# A minibinder against the Acidianus HEPN domain-containing protein

Target sequence: MMLIRTSAEIYLEEADEFLNKGDLVDACEKYYKAARESIILLAYKYNIHGDNIEDIVTKLAEILGDNIISYWAGASLLYTARKELDAELIKMYRQDVVELVNLANEKFNS

Starting binder: MNERAKEYLLGFVDIILKKAYRRFEESSEGGDEEFTEIYKERIEEAEEVKEAVENDKISFFEAFSILEKILKILQ

Computed backbone of the complex, before any changes:
């Protein structure tokens, strides 16, 4: 199987680089971008359409389970509170972005 | 709502309350009665959202939307 890097995986790596350098706001923005791309890939895979990303996430949760709402919750918090978070909180919330990116990659390769 | 999402909402409330109390104290010491009242109202709203989240009386997206609006006012 050829390993294909998604744009979401690239954004996740870039976010980790920002976090490691202490560029916390930029890290949060890139984590959110990784999560958003993951939702787009999943929506494409399952032929899901919606008026906004929250509508799409809700529909995806009906197919893939309520955990996707939790993964999106972490990404949403990272973006919305990006100016208020320290590195330790970012590391905690990033776990949901990682789960979402991995889920999208798993479904892309299945 | 699942426990992980609830945990994140309560963490967000903590972030907002810290900022709101700081803004409230700054405006109060500066004698700005209008902004002091605005920030007091945000503290009360955030505490109401916290209670609603703790008692499962509010959906994730509902709570998050309110908290986001509160944070924007505190900027």
């Amino acid at each position: 199987m050829m390993l294909i890097r998604t744009s979401a995986e690239i954004y996740l790596e870039e976010a980790d680089e920002f976090l490691n350098k202490g560029d916390l706001v930029d890290a949060c923005e890139k984590y959110y971008k990784a999560a958003r791309e993951s939702i787009i890939l999943l929506a494409y895979k399952y032929n899901i359409h919606g008026d906004n990303i929250e509508d799409i996430v809700t529909k995806l949760a009906e197919i893939l389970g309520d955990n996707i709402i939790s993964y999106w919750a972490g990404a949403s918090l990272l973006y919305t509170a990006r100016k208020e978070l320290d590195a330790e909180l970012i590391k905690m919330y990033r776990q949901d972005v990682v789960e979402l990116v991995n889920l999208a990659n798993e479904k892309f390769n299945s | 709502m699942n426990e992980r999402a609830k945990e994140y909402l309560l963490g967000f409330v903590d972030i907002i309350l810290k900022k709101a109390y700081r803004r409230f104290e700054e405006s109060s010491e500066g004698g700005d009665e209008e902004f002091t009242e605005i920030y007091k109202e945000r503290i009360e709203e955030a505490e109401e959202v916290k209670e609603a989240v703790e008692n499962d009386k509010i959906s994730f997206f509902e709570a998050f939307s309110i908290l986001e609006k509160i944070l924007k006012i505190l900027q």

All structures and effects on binding described here were computed, not measured.

## Side chains of helices 1 and 3

The first candidate combined Phe12Gly in binder helix 1 with Phe64Tyr in helix 3, and the model expected binding to fall. Neither it nor the starting design could be placed reliably on the target, so contacts offered no explanation. Glycine removes a large nonpolar side chain and tends to loosen a helix, while tyrosine adds a polar hydroxyl. The starting design remained the incumbent, the best design so far.

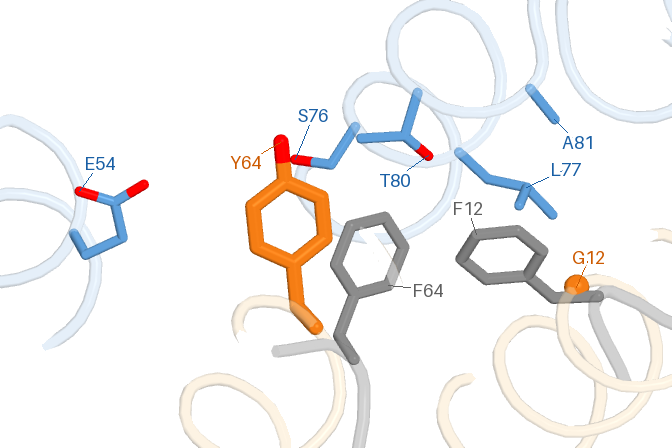
Phe64Tyr and Phe12Gly near target Glu54, Ser76, Leu77, Thr80 and Ala81, with old side chains in gray, new ones in orange and target residues in blue. Only one of the repeated predictions is pictured each time, with dashes for its possible hydrogen bonds; the text goes by what most predictions agree on, which may be fewer bonds.

The candidate carrying Tyr8Gly, Phe60Leu and Phe61His behaved in the model as a compromised binder and was dropped. Its position on the target was also uncertain. Losing a ring from helix 1 and altering two on helix 3 may have cost nonpolar surface, but the effects could not be separated.

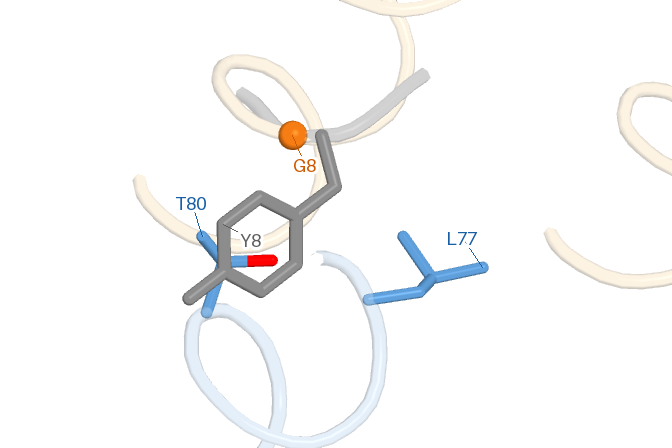
Tyr8Gly near target Leu77 and Thr80, with the old binder laid onto the new pose.

## The chain ends and their neighbors

In silico, Gln75Ala, at the binder's C-terminus, left affinity about where it was. Shortening this polar side chain to a methyl group did not settle the binder onto the target, and the incumbent kept Gln75.

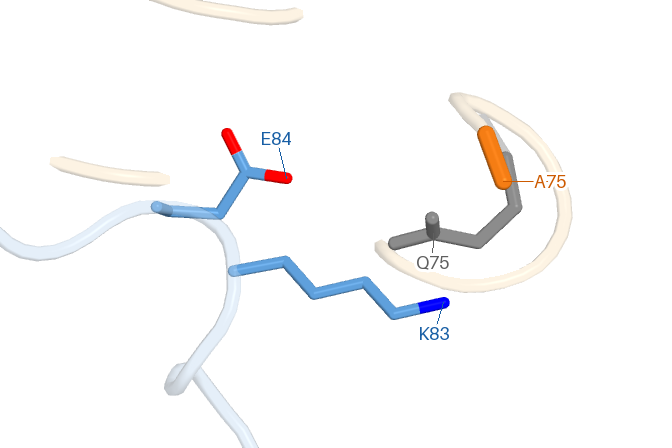
Gln75Ala with target Lys83 and Glu84.

Bearing Arg4Gln, near the start of helix 1, the binder was predicted to bind less strongly. Glutamine can still form hydrogen bonds but lacks arginine's charge and reach. With no dependable pose for either design, no lost contact could be identified. Arg4 stayed.

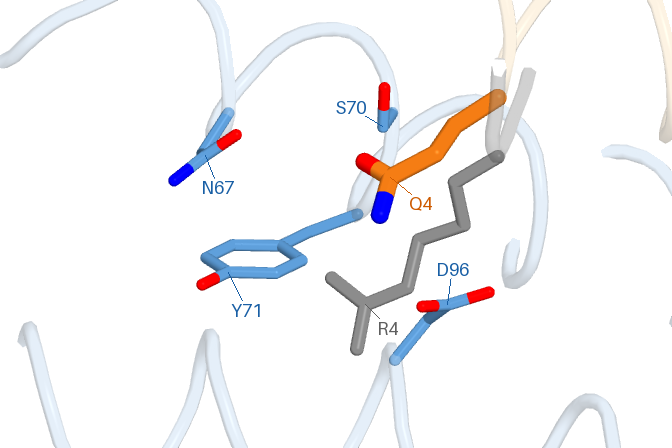
Arg4Gln with target Asn67, Ser70, Tyr71 and Asp96.

The Glu68Ser substitution in helix 3 was roughly neutral for predicted affinity. The incumbent had no settled placement, whereas in this candidate the short serine just grazed target Thr80. That marginal contact brought no clear benefit, and the change was not kept.

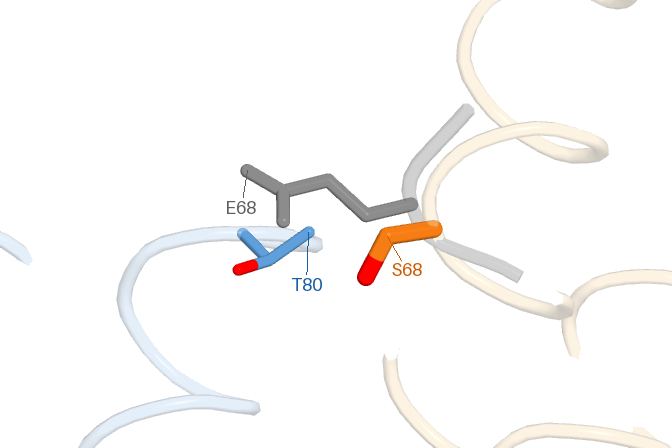
Glu68Ser with target Thr80.

There was reason to expect that Arg4Leu made binding weaker. Again the pose was unresolved. Since both a neutral polar side chain and a nonpolar one had fared worse than arginine, its charge or length probably mattered, and it was retained.

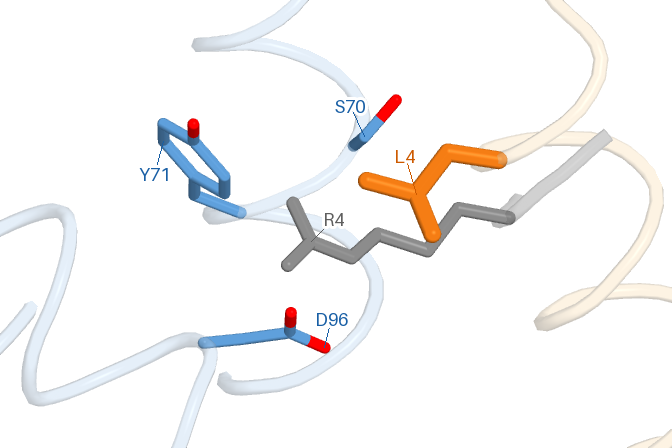
Arg4Leu with target Ser70, Tyr71 and Asp96.

For Asn2Val together with Lys50Arg, the model expected binding to rise. Unlike the incumbent, this candidate had a well-defined pose. Val2, in the binder's N-terminal loop, rested against target Asp66, while Arg50 in helix 2 made no lasting contact. A nonpolar group may have helped seat the end of the chain, though neither change was tested alone. The pair became part of the new incumbent.

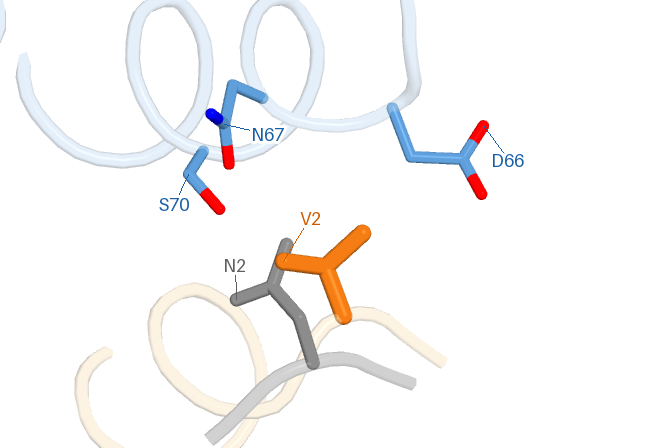
Asn2Val with target Asp66, Asn67 and Ser70.

## The face between target Ser70 and Glu84

The candidate with Phe12Ile and Phe64Tyr behaved computationally as a severely compromised binder. In the incumbent, binder Phe12 lay against target Leu77 and Thr80, and Phe64 covered those residues as well as Ser76. After the changes, no reliable pose remained. Isoleucine may have failed to fill the space of a flat ring, or the tyrosine hydroxyl may have been buried without a partner. Both phenylalanines stayed.

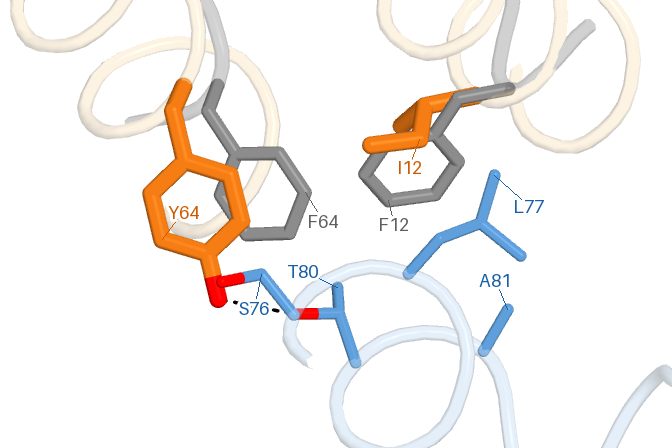
Phe64Tyr and Phe12Ile with target Ser76, Leu77, Thr80 and Ala81.

In silico, the combination of Tyr8Lys, Ile15Thr and Lys19Glu lowered affinity. Along the incumbent's helix 1, Tyr8 had packed against target Ala73, Gly74, Tyr93 and Asp96, and hydrogen-bonded to Asp96. Ile15 and Lys19 had both leaned on target Glu84, with the lysine forming a salt bridge. The candidate could not be placed with confidence and was discarded. It had lost a ring, made position 15 more polar and put a negative charge where a positive one had met Glu84, any of which could have contributed.

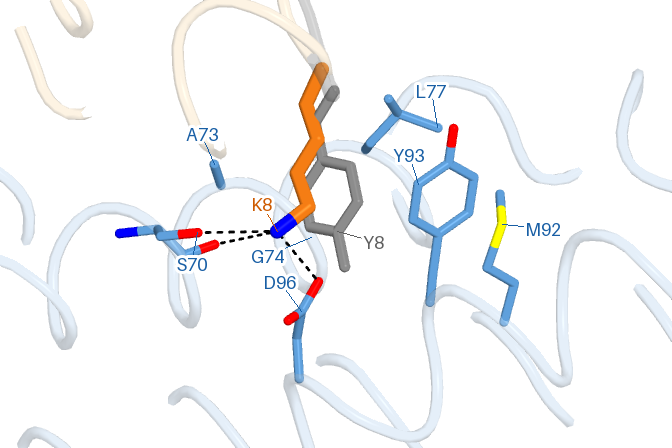
Tyr8Lys with target Ser70, Ala73, Gly74, Leu77, Met92, Tyr93 and Asp96.

Bearing Ala5Thr, Arg22Glu and Lys40Ser, the binder was predicted to bind more strongly. Ala5 in helix 1 had only brushed target Ile69, Ser70 and Ala73, whereas the threonine formed a hydrogen bond with Ser70. At the other end of the binder, Gln75 gained a hydrogen bond to target Glu84. Positions 22 and 40 had no persistent target contact before or after. Thr5 was therefore the most direct explanation, although indirect effects of the other changes could not be excluded. All three were carried forward.

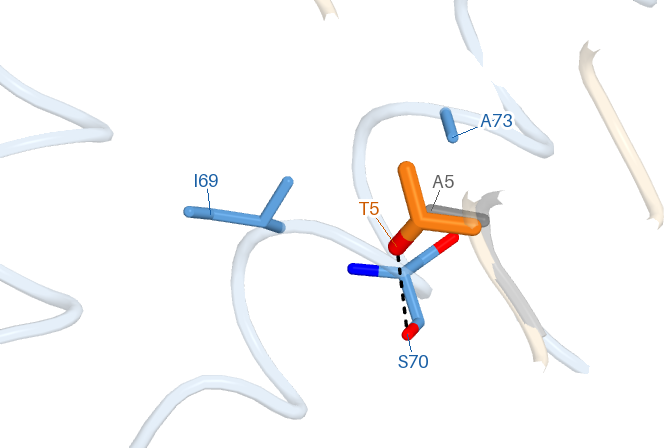
Ala5Thr with target Ile69, Ser70 and Ala73.

Together, the Thr5Ala and Leu71Phe substitutions sharply reduced predicted affinity and were rejected. In the incumbent, Thr5 had bonded to target Ser70, and Leu71 in helix 3 had sat against target Thr80 and Ala81. The candidate had no dependable pose. Alanine at position 5 had been compatible with one earlier, which suggested that the rigid ring at 71 fitted poorly, but that change was not isolated.

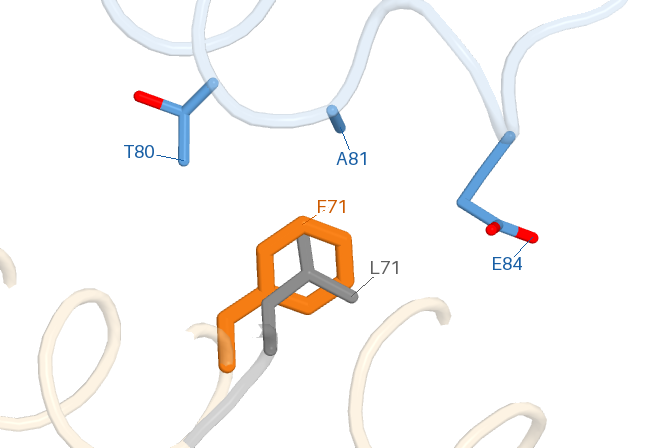
Leu71Phe with target Thr80, Ala81 and Glu84.

There was reason to expect that Tyr8His made binding much stronger. Like the tyrosine, histidine packed against target Ala73, Tyr93 and Asp96 and hydrogen-bonded to Asp96. It gave up the contact with Gly74 but added a hydrogen bond to the backbone of target Ser70. Binder Thr5 meanwhile traded its own hydrogen bond to Ser70 for simple packing. The compact imidazole, with two ring nitrogens, appeared able to link polar partners on either side while still supplying a flat surface. This candidate became the incumbent.

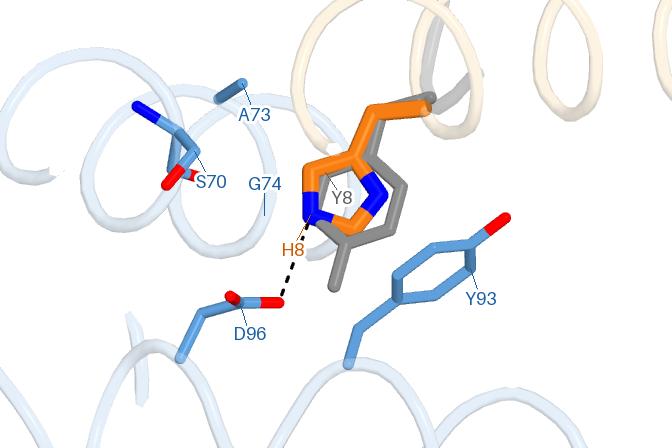
Tyr8His with target Ser70, Ala73, Gly74, Tyr93 and Asp96.

For His8Arg, Phe12Arg and Leu71Ala together, the model expected binding to fall steeply. The changes removed the histidine that linked target Ser70 and Asp96, the ring over Leu77 and Thr80, and most of the side chain touching Thr80 and Ala81. No trustworthy pose was found. Long, charged arginines were plausibly poor substitutes for closely packed rings, and alanine may have left a gap. The incumbent stood.

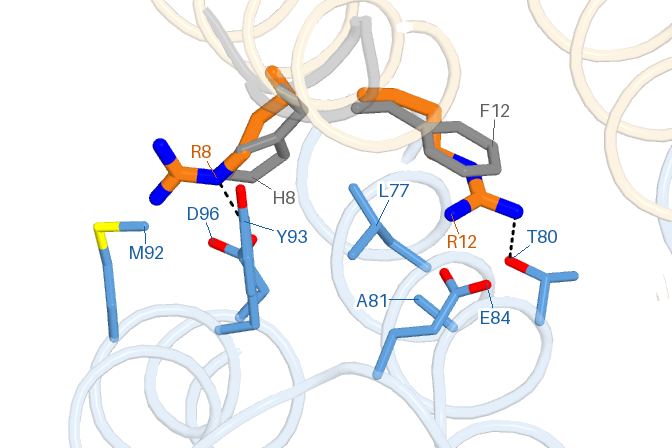
His8Arg and Phe12Arg with target Leu77, Thr80, Ala81, Glu84, Met92, Tyr93 and Asp96.

The candidate with Lys19Arg, Phe64Thr and Glu68His behaved in the model as a far poorer binder and was set aside. Lys19 had paired with target Glu84, Phe64 had covered Ser76, Leu77 and Thr80, and Glu68 had lain against Thr80. With the changes, the placement became uncertain. Arginine preserved the charge at 19, so the loss of the large ring at 64 seemed a likelier cause, though this remained an inference.

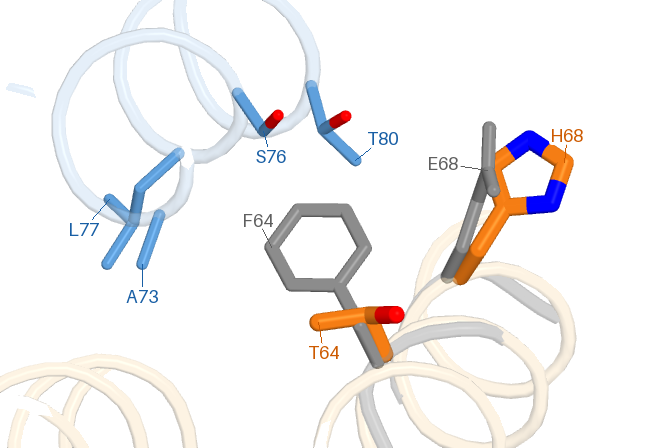
Phe64Thr and Glu68His with target Ala73, Ser76, Leu77 and Thr80, the variant laid onto the earlier design's pose.

## The periphery

In silico, Val2Leu raised affinity. Valine in the binder's N-terminal loop had touched only target Asp66, while leucine reached Asn67 as well. Although both target residues are polar, their carbon atoms offer a packing surface, and the longer side chain apparently covered more of it. Leu2 joined the incumbent.

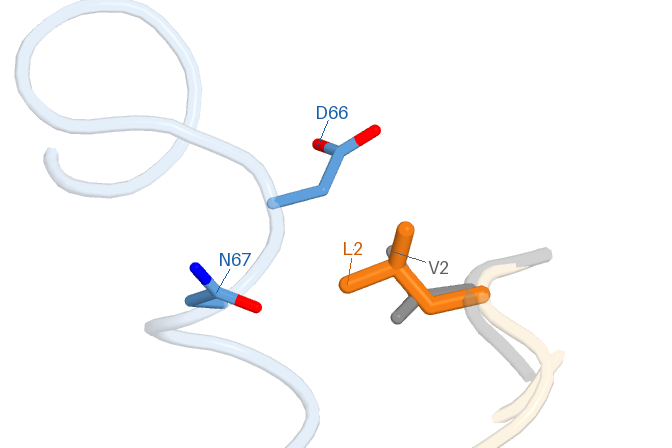
Val2Leu with target Asp66 and Asn67.

Bearing Glu51Gly, the binder was predicted to bind with about the same strength. This helix 2 position made no sustained contact with the target as either residue, consistent with the lack of effect. The incumbent kept Glu51.

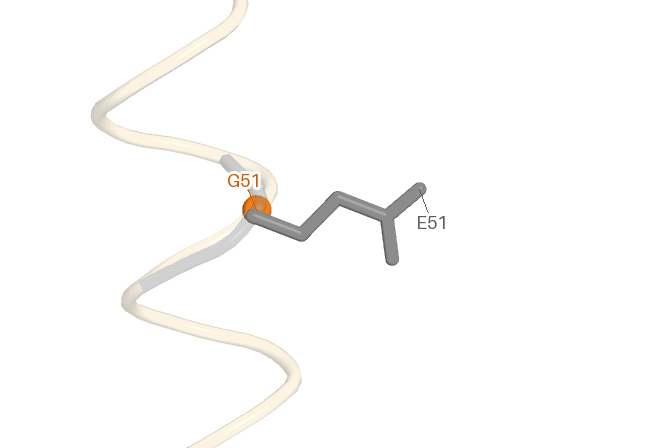
Glu51Gly, with no target residue close enough to be drawn.

## The assembled interface

The best design overall was the Val2Leu candidate, which differed from the start by Asn2Leu, Ala5Thr, Tyr8His, Arg22Glu, Lys40Ser and Lys50Arg. Its predicted binding was far better than that of the starting design, and its interface was modelled with confidence.

Final binder: MLERTKEHLLGFVDIILKKAYERFEESSEGGDEEFTEIYSERIEEAEEVREAVENDKISFFEAFSILEKILKILQ

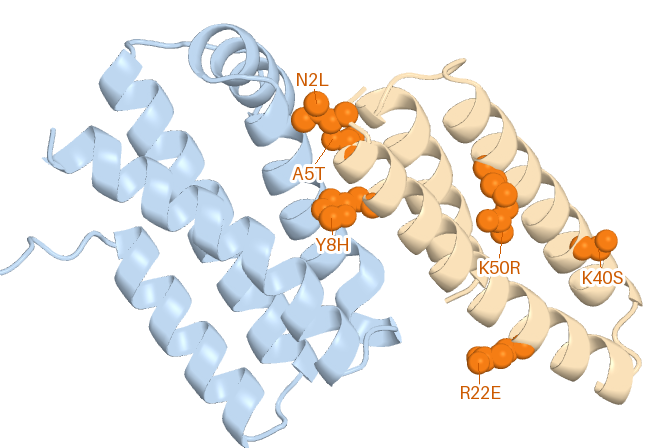
The final complex, with the target in pale blue, the binder in pale orange and side chains that differ from the start as orange spheres.

## What the target wants

The predictions favored a binder that met the target through helices 1 and 3, with nonpolar side chains in the middle and polar contacts around them. Binder Phe12, Phe64 and Leu71 covered the patch formed by target Ser76, Leu77, Thr80 and Ala81, with Glu68 also against Thr80. Phe60 lay on target Ile69 and Ala73, and Phe61 on Glu54, Ile69 and Trp72. Support for these phenylalanines and Leu71 came from the modelled contacts and from combined changes, so their individual importance remained uncertain.

The clearest single preference was for a small ring able to form hydrogen bonds at binder position 8, where histidine joined the backbone of target Ser70 to Asp96. Nearby, the predictions favored arginine at 4, which formed a salt bridge with Asp96 in the final model, and leucine over valine at 2. Thr5 packed against target Ser70. At the opposite end, target Glu84 was met by packing from Ile15, a positive charge from Lys19 and a hydrogen bond from Gln75.

The predictions argued against neutral replacements for Arg4 and against combinations that shrank the central nonpolar side chains, made them more polar or enlarged Leu71. A negative charge facing target Glu84 also looked unfavorable, though it was never tested alone.